Nanobody variants against Streptomyces PqqD

The target is coenzyme PQQ synthesis protein D (PqqD) from Streptomyces. The site combines helices carrying both hydrophobic and acidic side chains with neighboring strands and loops. All structures and effects on binding here come from computation, and none is an experimental result.

Target sequence: MNLELPGHVSVTHTDDGGVLLDESTGEYWEINQSGAAVLRMLLEGASEQEAAQALIADLRPGEISPEGAVADIRELLAQLRAAELVVTS

Starting nanobody: QVQLVESGGGLVQAGGSLRLSCAASGFTSDRYIMAWFRRAPGKEREFVAAINWRDGSTQYTDSVKGRFTISRDHAKNTVSLQMNSLRPEDTAVYYCARRSVLGFRPPGEPSDYWGQGTRVTVSA

Modelled complex:
């Protein structure tokens, strides 16, 4: 997946996950540790399936089905795109 | 208190159209993303469409692109889903939602919000 941050968006890691800052508006969004890890994987070129495996095994063990993990990742991507915090190329 | 109330479901023949509406109240910020999900019998909920409340940017799942349109009305505080060229596989209960999926949210928005759902049945 060719996911990128627009030039005006930055991600800062925190103890609780991450913060996505839109530097053009000064507005920010929060994301939890699982979400920050998934976002990082996708920005590094991982597939949705690879990020889902990490979510199941490492981030939320025993809490979510494979289908649920993929669905959550796809929903996250849709929300990030609608917020104009990511683009795909 | 946040409330989401869906309406507009019903029975329609394949090829037909329906317009779903979601009345949203109790939100204190315009920095939210509203979405429609659907759950077909025996299946998990799936994402259908999303809209950024403030600027109107939209996203769709591939199977509905070109057929469904999500929109919002600031004056009525509603989100709508216009569904055209309906197919039997679109049969589901449709939910209006504001989710903090994987914690993604504006600051101070602590929980997911779901409507009760509205049933759409598309007959062959």
């Amino acid at each position: 997946m060719n996911l990128e941050l627009p030039g005006h968006v930055s991600v800062t890691h925190t103890d609780d996950g991450g913060v996505l800052l839109d530097e053009s508006t000064g507005e920010y969004w929060e994301i939890n540790q699982s979400g920050a890890a998934v976002l990082r994987m996708l920005l590094e070129g991982a597939s949705e399936q690879e990020a889902a495996q990490a979510l199941i095994a490492d981030l939320r063990p025993g809490e979510i089905s494979p289908e649920g993990a993929v669905a959550d990742i796809r929903e996250l991507l849709a929300q990030l795109r609608a917020a104009e915090l990511v683009v795909t190329s | 208190q946040v409330q989401l109330v869906e309406s507009g479901g019903g029975l329609v023949q394949a090829g037909g159209s329906l317009r779903l509406s979601c009345a949203a109240s109790g939100f204190t910020s315009d920095r939210y993303i509203m979405a429609w999900f659907r759950r077909a019998p025996g299946k998990e909920r799936e994402f259908v469409a999303a809209i950024n409340w403030r600027d109107g940017s939209t996203q769709y799942t591939d199977s509905v692109k070109g057929r469904f349109t999500i929109s919002r009305d600031h004056a009525k505080n509603t989100v709508s889903l216009q569904m055209n060229s309906l197919r039997p596989e679109d049969t589901a209960v449709y939910y209006c939602a504001r989710r903090s999926v994987l914690g993604f949210r504006p600051p101070g928005e602590p929980s997911d919000y779901w409507g009760q759902g509205t049933r759409v049945t598309v007959s062959a």

Numbering runs sequentially along each chain, without an antibody scheme. Target residues are always labeled as such, and all others belong to the nanobody. At the start, CDR3 sets V101 against target D72, E75 and L76, L102 against target G35, L55 and L76, and F104 among target W29, L76, Q79, L80 and L85. Each variant is compared with the current lead, initially this design.

Variant 1. V101F+F104E is disfavored by the calculation. No reliable pose emerges, so the new contacts are unknown. Putting a carboxylate in the largely hydrophobic surroundings of F104 is a plausible cause, but the extra bulk at 101 could also matter.

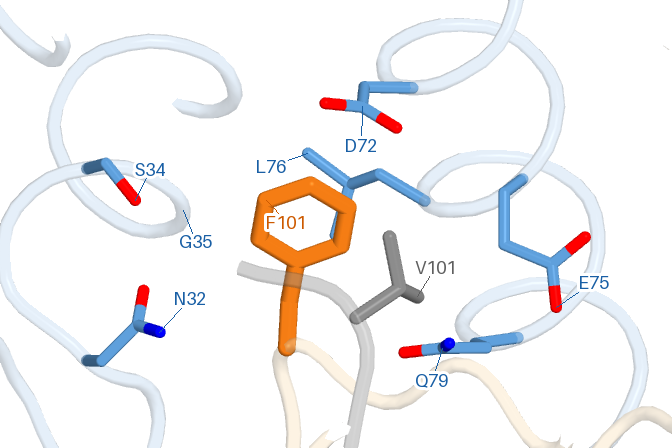
V101F near target D72, E75 and L76, with the old side chain gray, the new one orange and target residues blue. The close-ups each come from a single predicted structure, whose polar contacts are dashed; some don't hold up in repeat predictions, and the text doesn't count them.

Variant 2. With S111L, predicted affinity rises, and this becomes the current lead. Serine has no stable partner, whereas leucine rests against target N32. The pose also shifts: R31 reaches target D72 and Q79, I33 meets target E63, and V101 leaves target D72 and E75. The benefit may owe as much to this rearrangement as to the leucine's own contact.

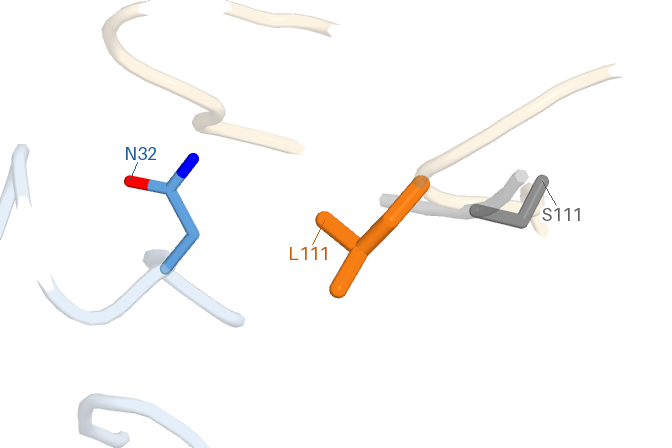
S111L beside target N32, with the old binder laid onto the new pose.

Variant 3. D55E+R105S is strongly favored by the calculation, and both swaps are carried forward. In CDR2, the longer glutamate keeps the hydrogen bonds to target S65 and adds packing against target I64 and S65. S105 gives up arginine's packing and salt bridge with target E30 but preserves the backbone pairing. R31 also switches its salt bridge from target E75 to D72. Neither swap can be credited alone.

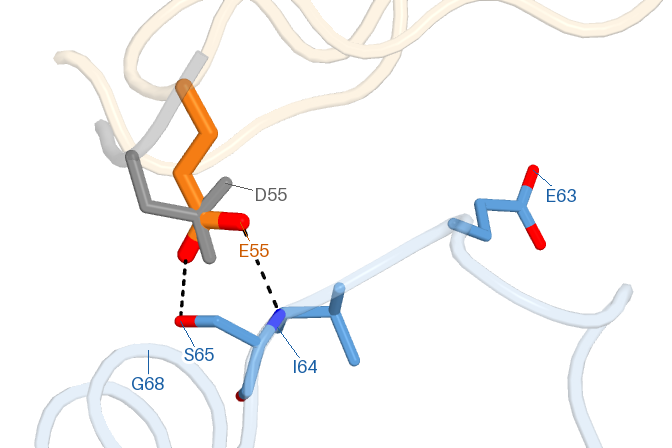
D55E with target E63, I64, S65 and G68.

Variant 4. V101T+F104Y is predicted to bind worse. Threonine trades valine's contacts with target N32, L55 and I64 for contact with target L59 and a hydrogen bond to target D72. Tyrosine hydrogen bonds to target W29 and reaches target I31, but loses target L85. Both swaps add a hydroxyl where the partners are mostly nonpolar, and the new bonds may not repay the cost of shedding water.

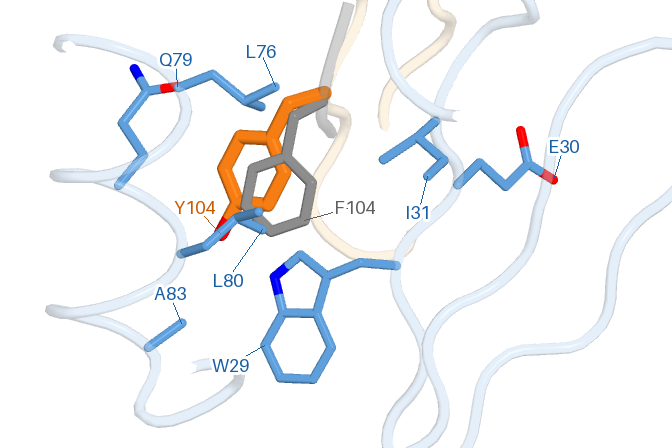
F104Y among target W29, I31, L76, Q79 and L80.

Variant 5. For E55Q+F104Y, predicted affinity falls sharply. Glutamine retains the hydrogen bonds to target S65 but not glutamate's packing along that loop. Tyrosine again loses target L85, this time bonding to the backbone of target Q79, and R31 loses its salt bridge to target D72. Either swap could be responsible.

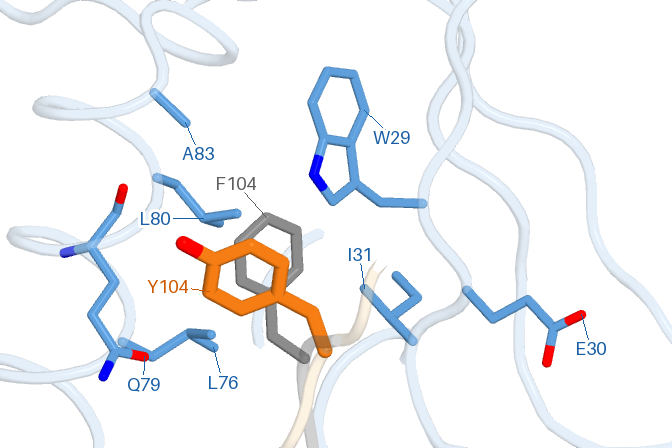
F104Y with target W29, I31, Q79 and nearby residues.

Variant 6. E55V alone is strongly disfavored by the calculation. Valine only grazes target S65, losing both the hydrogen bonds and the packing. This isolates position 55 and suggests that the target loop needs a side chain with reach and a polar tip.

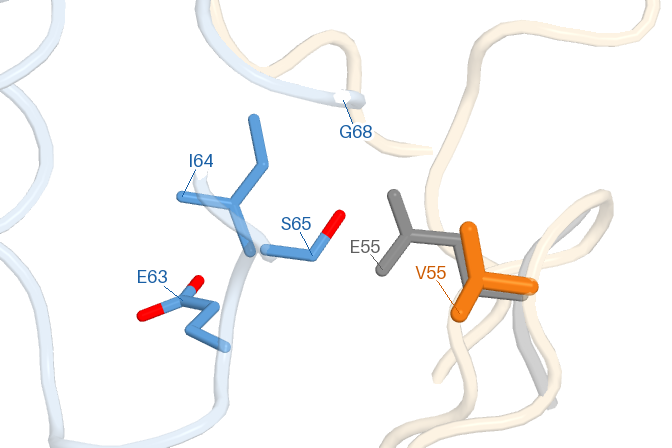
E55V beside target E63, I64, S65 and G68.

Variant 7. L102Q+P107F is predicted to bind much worse. In the current lead, L102 fills a pocket formed by target S34, G35, V38, L55, D72, I73 and L76. Glutamine keeps only target D72 and L76, adding a hydrogen bond to the former's backbone. F107 exchanges proline's contact with target W29 for backbone pairing with target Y28. The poorly filled pocket is the likelier problem, though the swaps are not separated.

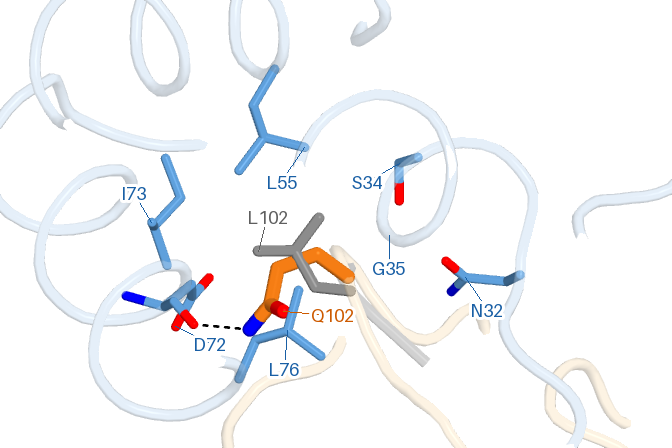
L102Q among target S34, G35, L55, D72, I73 and L76.

Variant 8. E55G+Q59Y brings a large fall in predicted affinity. Glycine has no side chain to hold target I64 and S65. Tyrosine still lies against target R60 but lacks glutamine's hydrogen bond to the backbone of target P61. Both swaps thus remove contacts with the same loop.

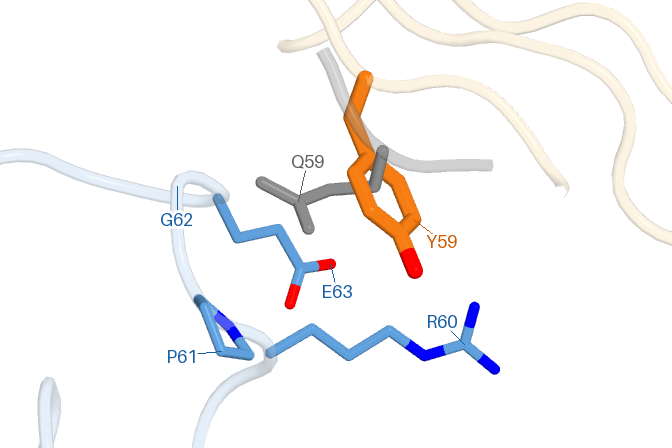
Q59Y alongside target R60, P61, G62 and E63.

Variant 9. With E55T+L102E, the design is heavily disfavored by the calculation. The pose is too uncertain for its contacts to explain why. Chemically, the pair shortens the side chain that reaches target S65 and offers a charge to a nonpolar pocket bordered by acidic target D72.

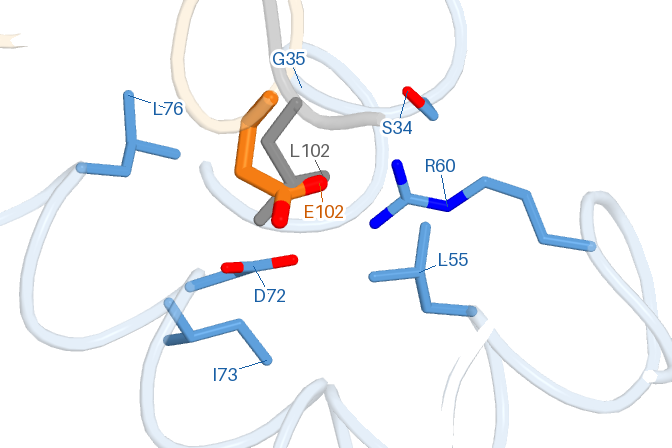
L102E with target G35, L55, D72, I73 and L76.

Variant 10. F104D on its own is predicted to bind far worse. Aspartate merely brushes target W29 and E30, abandoning the ring's contacts with target L76, Q79, L80 and L85. A short, charged group presumably cannot cover this hydrophobic patch. The nanobody's D30 also ends up near target E75, a possible source of repulsion.

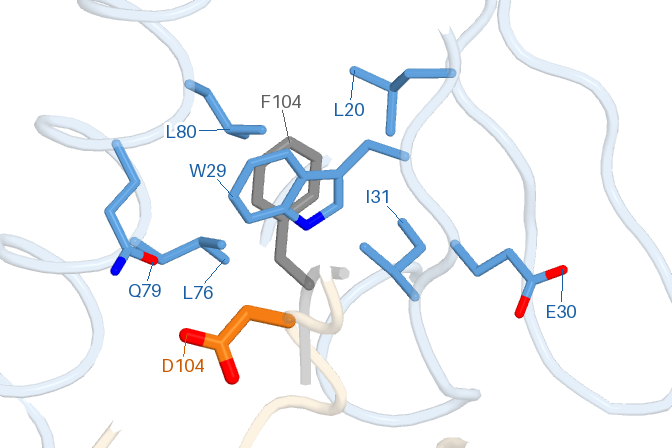
F104D amid target W29, E30, L76, Q79 and L80.

Variant 11. L102K makes predicted affinity fall steeply. Lysine touches target D72 and L76 and hydrogen bonds to target Q79, but leaves the rest of the pocket. The backbones of S100, V101 and G103 also lose their hydrogen bonds to target N32. Leucine therefore seems both to fill the pocket and to position the surrounding loop.

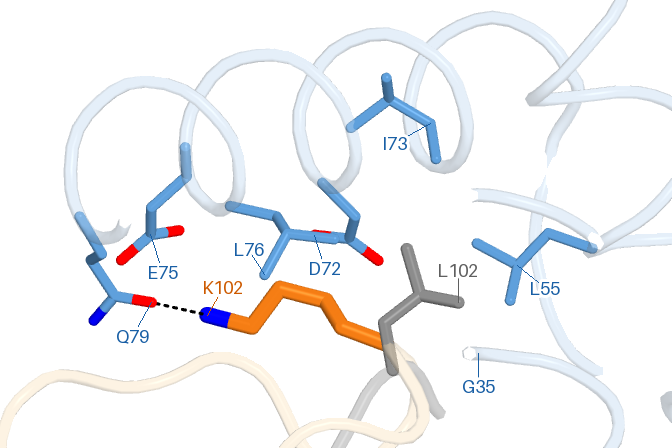
L102K near target L55, D72, L76 and Q79.

Variant 12. S100K+V101I is predicted to bind better and becomes the current lead. Both positions keep their backbone hydrogen bonds to target N32. Lysine adds a salt bridge to target E75, while the larger isoleucine reaches target L59 as well as target L55 and I64. Some contacts with the target loop around R60 to E63 are lost, but the gains apparently outweigh them. Each swap's share is unknown.

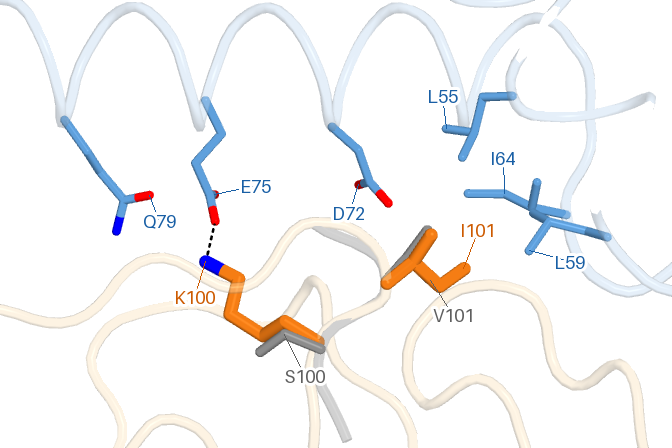
S100K+V101I with target L55, L59, I64, D72 and E75.

Variant 13. R31F leaves predicted affinity about unchanged, so the current lead keeps arginine. Phenylalanine covers the same target residues, A71, D72 and E75, without the salt bridge to target D72. The bridge from K100 to target E75 disappears too. Packing may matter more than charge at this CDR1 position.

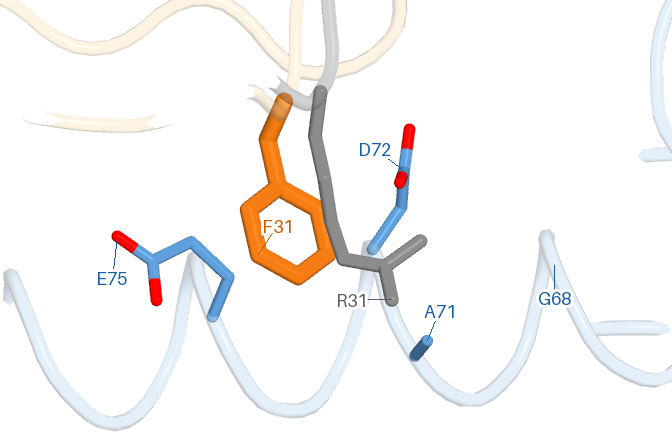
R31F against target G68, A71, D72 and E75.

Variant 14. S105G+L111I is disfavored by the calculation. Glycine maintains the backbone pairing with target E30, but isoleucine loses that residue while keeping target I31 and N32. P107 also lets go of target E27 and W29. A more flexible loop, the different branching at 111, or both could account for the drop.

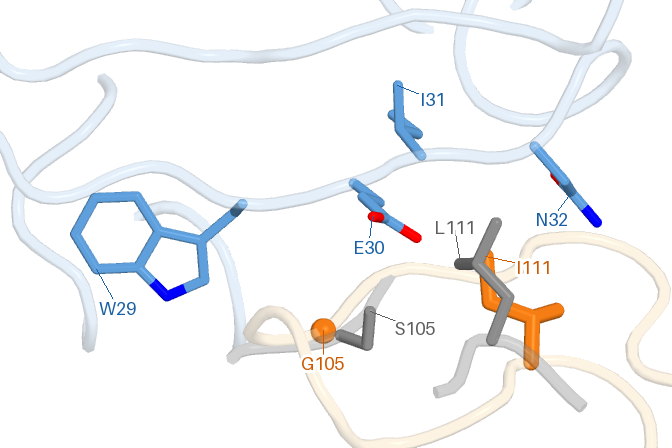
S105G+L111I along target W29, E30, I31 and N32.

Variant 15. Under S57Y+K100D, predicted affinity falls a long way. Tyrosine lies against target I64 and S65 but gives up serine's hydrogen bonds to the backbone of target G62 and E63. Aspartate keeps the backbone bond to target N32 but cannot form a salt bridge with target E75. Since variant 13 loses that bridge at no net cost, the added negative charge or the change at 57 may matter more.

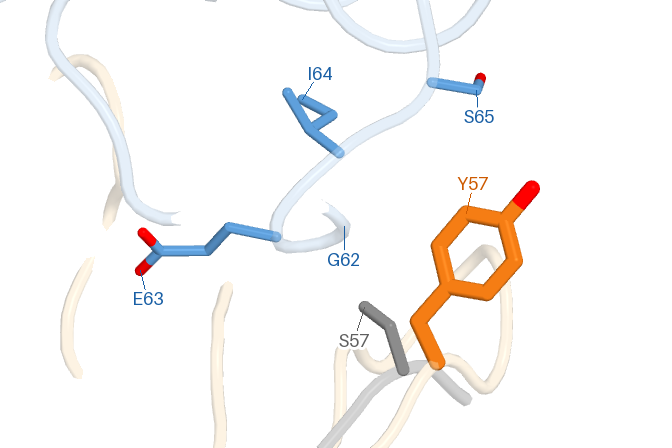
S57Y beside target G62, E63, I64 and S65.

Variant 16. E55G+I101V is predicted to bind much worse. Glycine again forfeits target I64 and S65, making only a faint contact with target E63. Valine retains target N32 and L55 but falls short of target L59 and I64. The result agrees with the other replacements of E55, although the smaller residue at 101 may contribute.

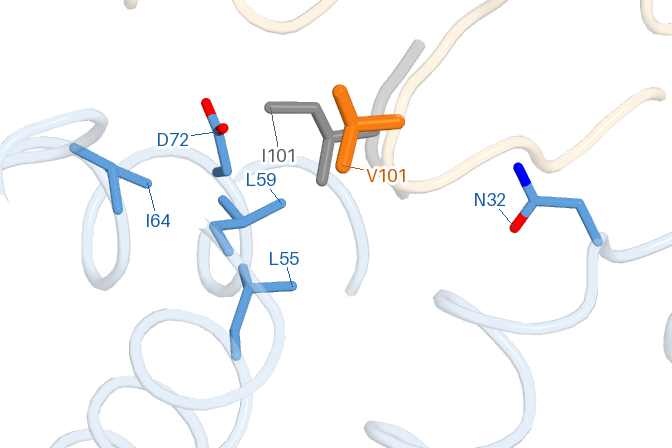
I101V with target N32, L55, L59, I64 and D72.

The best design overall is variant 12, which carries D55E+S100K+V101I+R105S+S111L. It is predicted to bind far better than the start, and its interface is modeled with confidence.

Final nanobody: QVQLVESGGGLVQAGGSLRLSCAASGFTSDRYIMAWFRRAPGKEREFVAAINWREGSTQYTDSVKGRFTISRDHAKNTVSLQMNSLRPEDTAVYYCARRKILGFSPPGEPLDYWGQGTRVTVSA

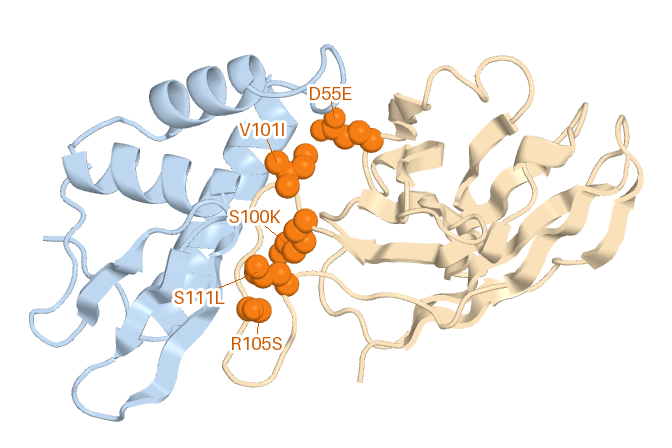
The whole final complex, with the target pale blue, the binder pale orange and side chains that differ from the start as orange spheres.

Against this target, the predictions favor a hydrophobic core in CDR3. That means leucine at 102 for the pocket around target V38, L55, I73 and L76, and phenylalanine at 104 for the patch around target W29, L80 and L85. Isoleucine at 101 and leucine at 111 extend the packing, while the CDR3 backbone hydrogen bonds to target E30 and N32. Serine suffices at 105, where the contact is through the backbone.

Around that core, the calculation prefers glutamate at 55 to engage target I64 and S65. Support is less direct for a small hydrogen-bonding residue at 57 and for lysine at 100 facing target E75, since both are changed only in pairs. Position 31 accepts arginine or phenylalanine. The changes to avoid are replacing E55 and putting charged or polar groups at 102 or 104: every variant that does so is disfavored, even when it forms a new hydrogen bond.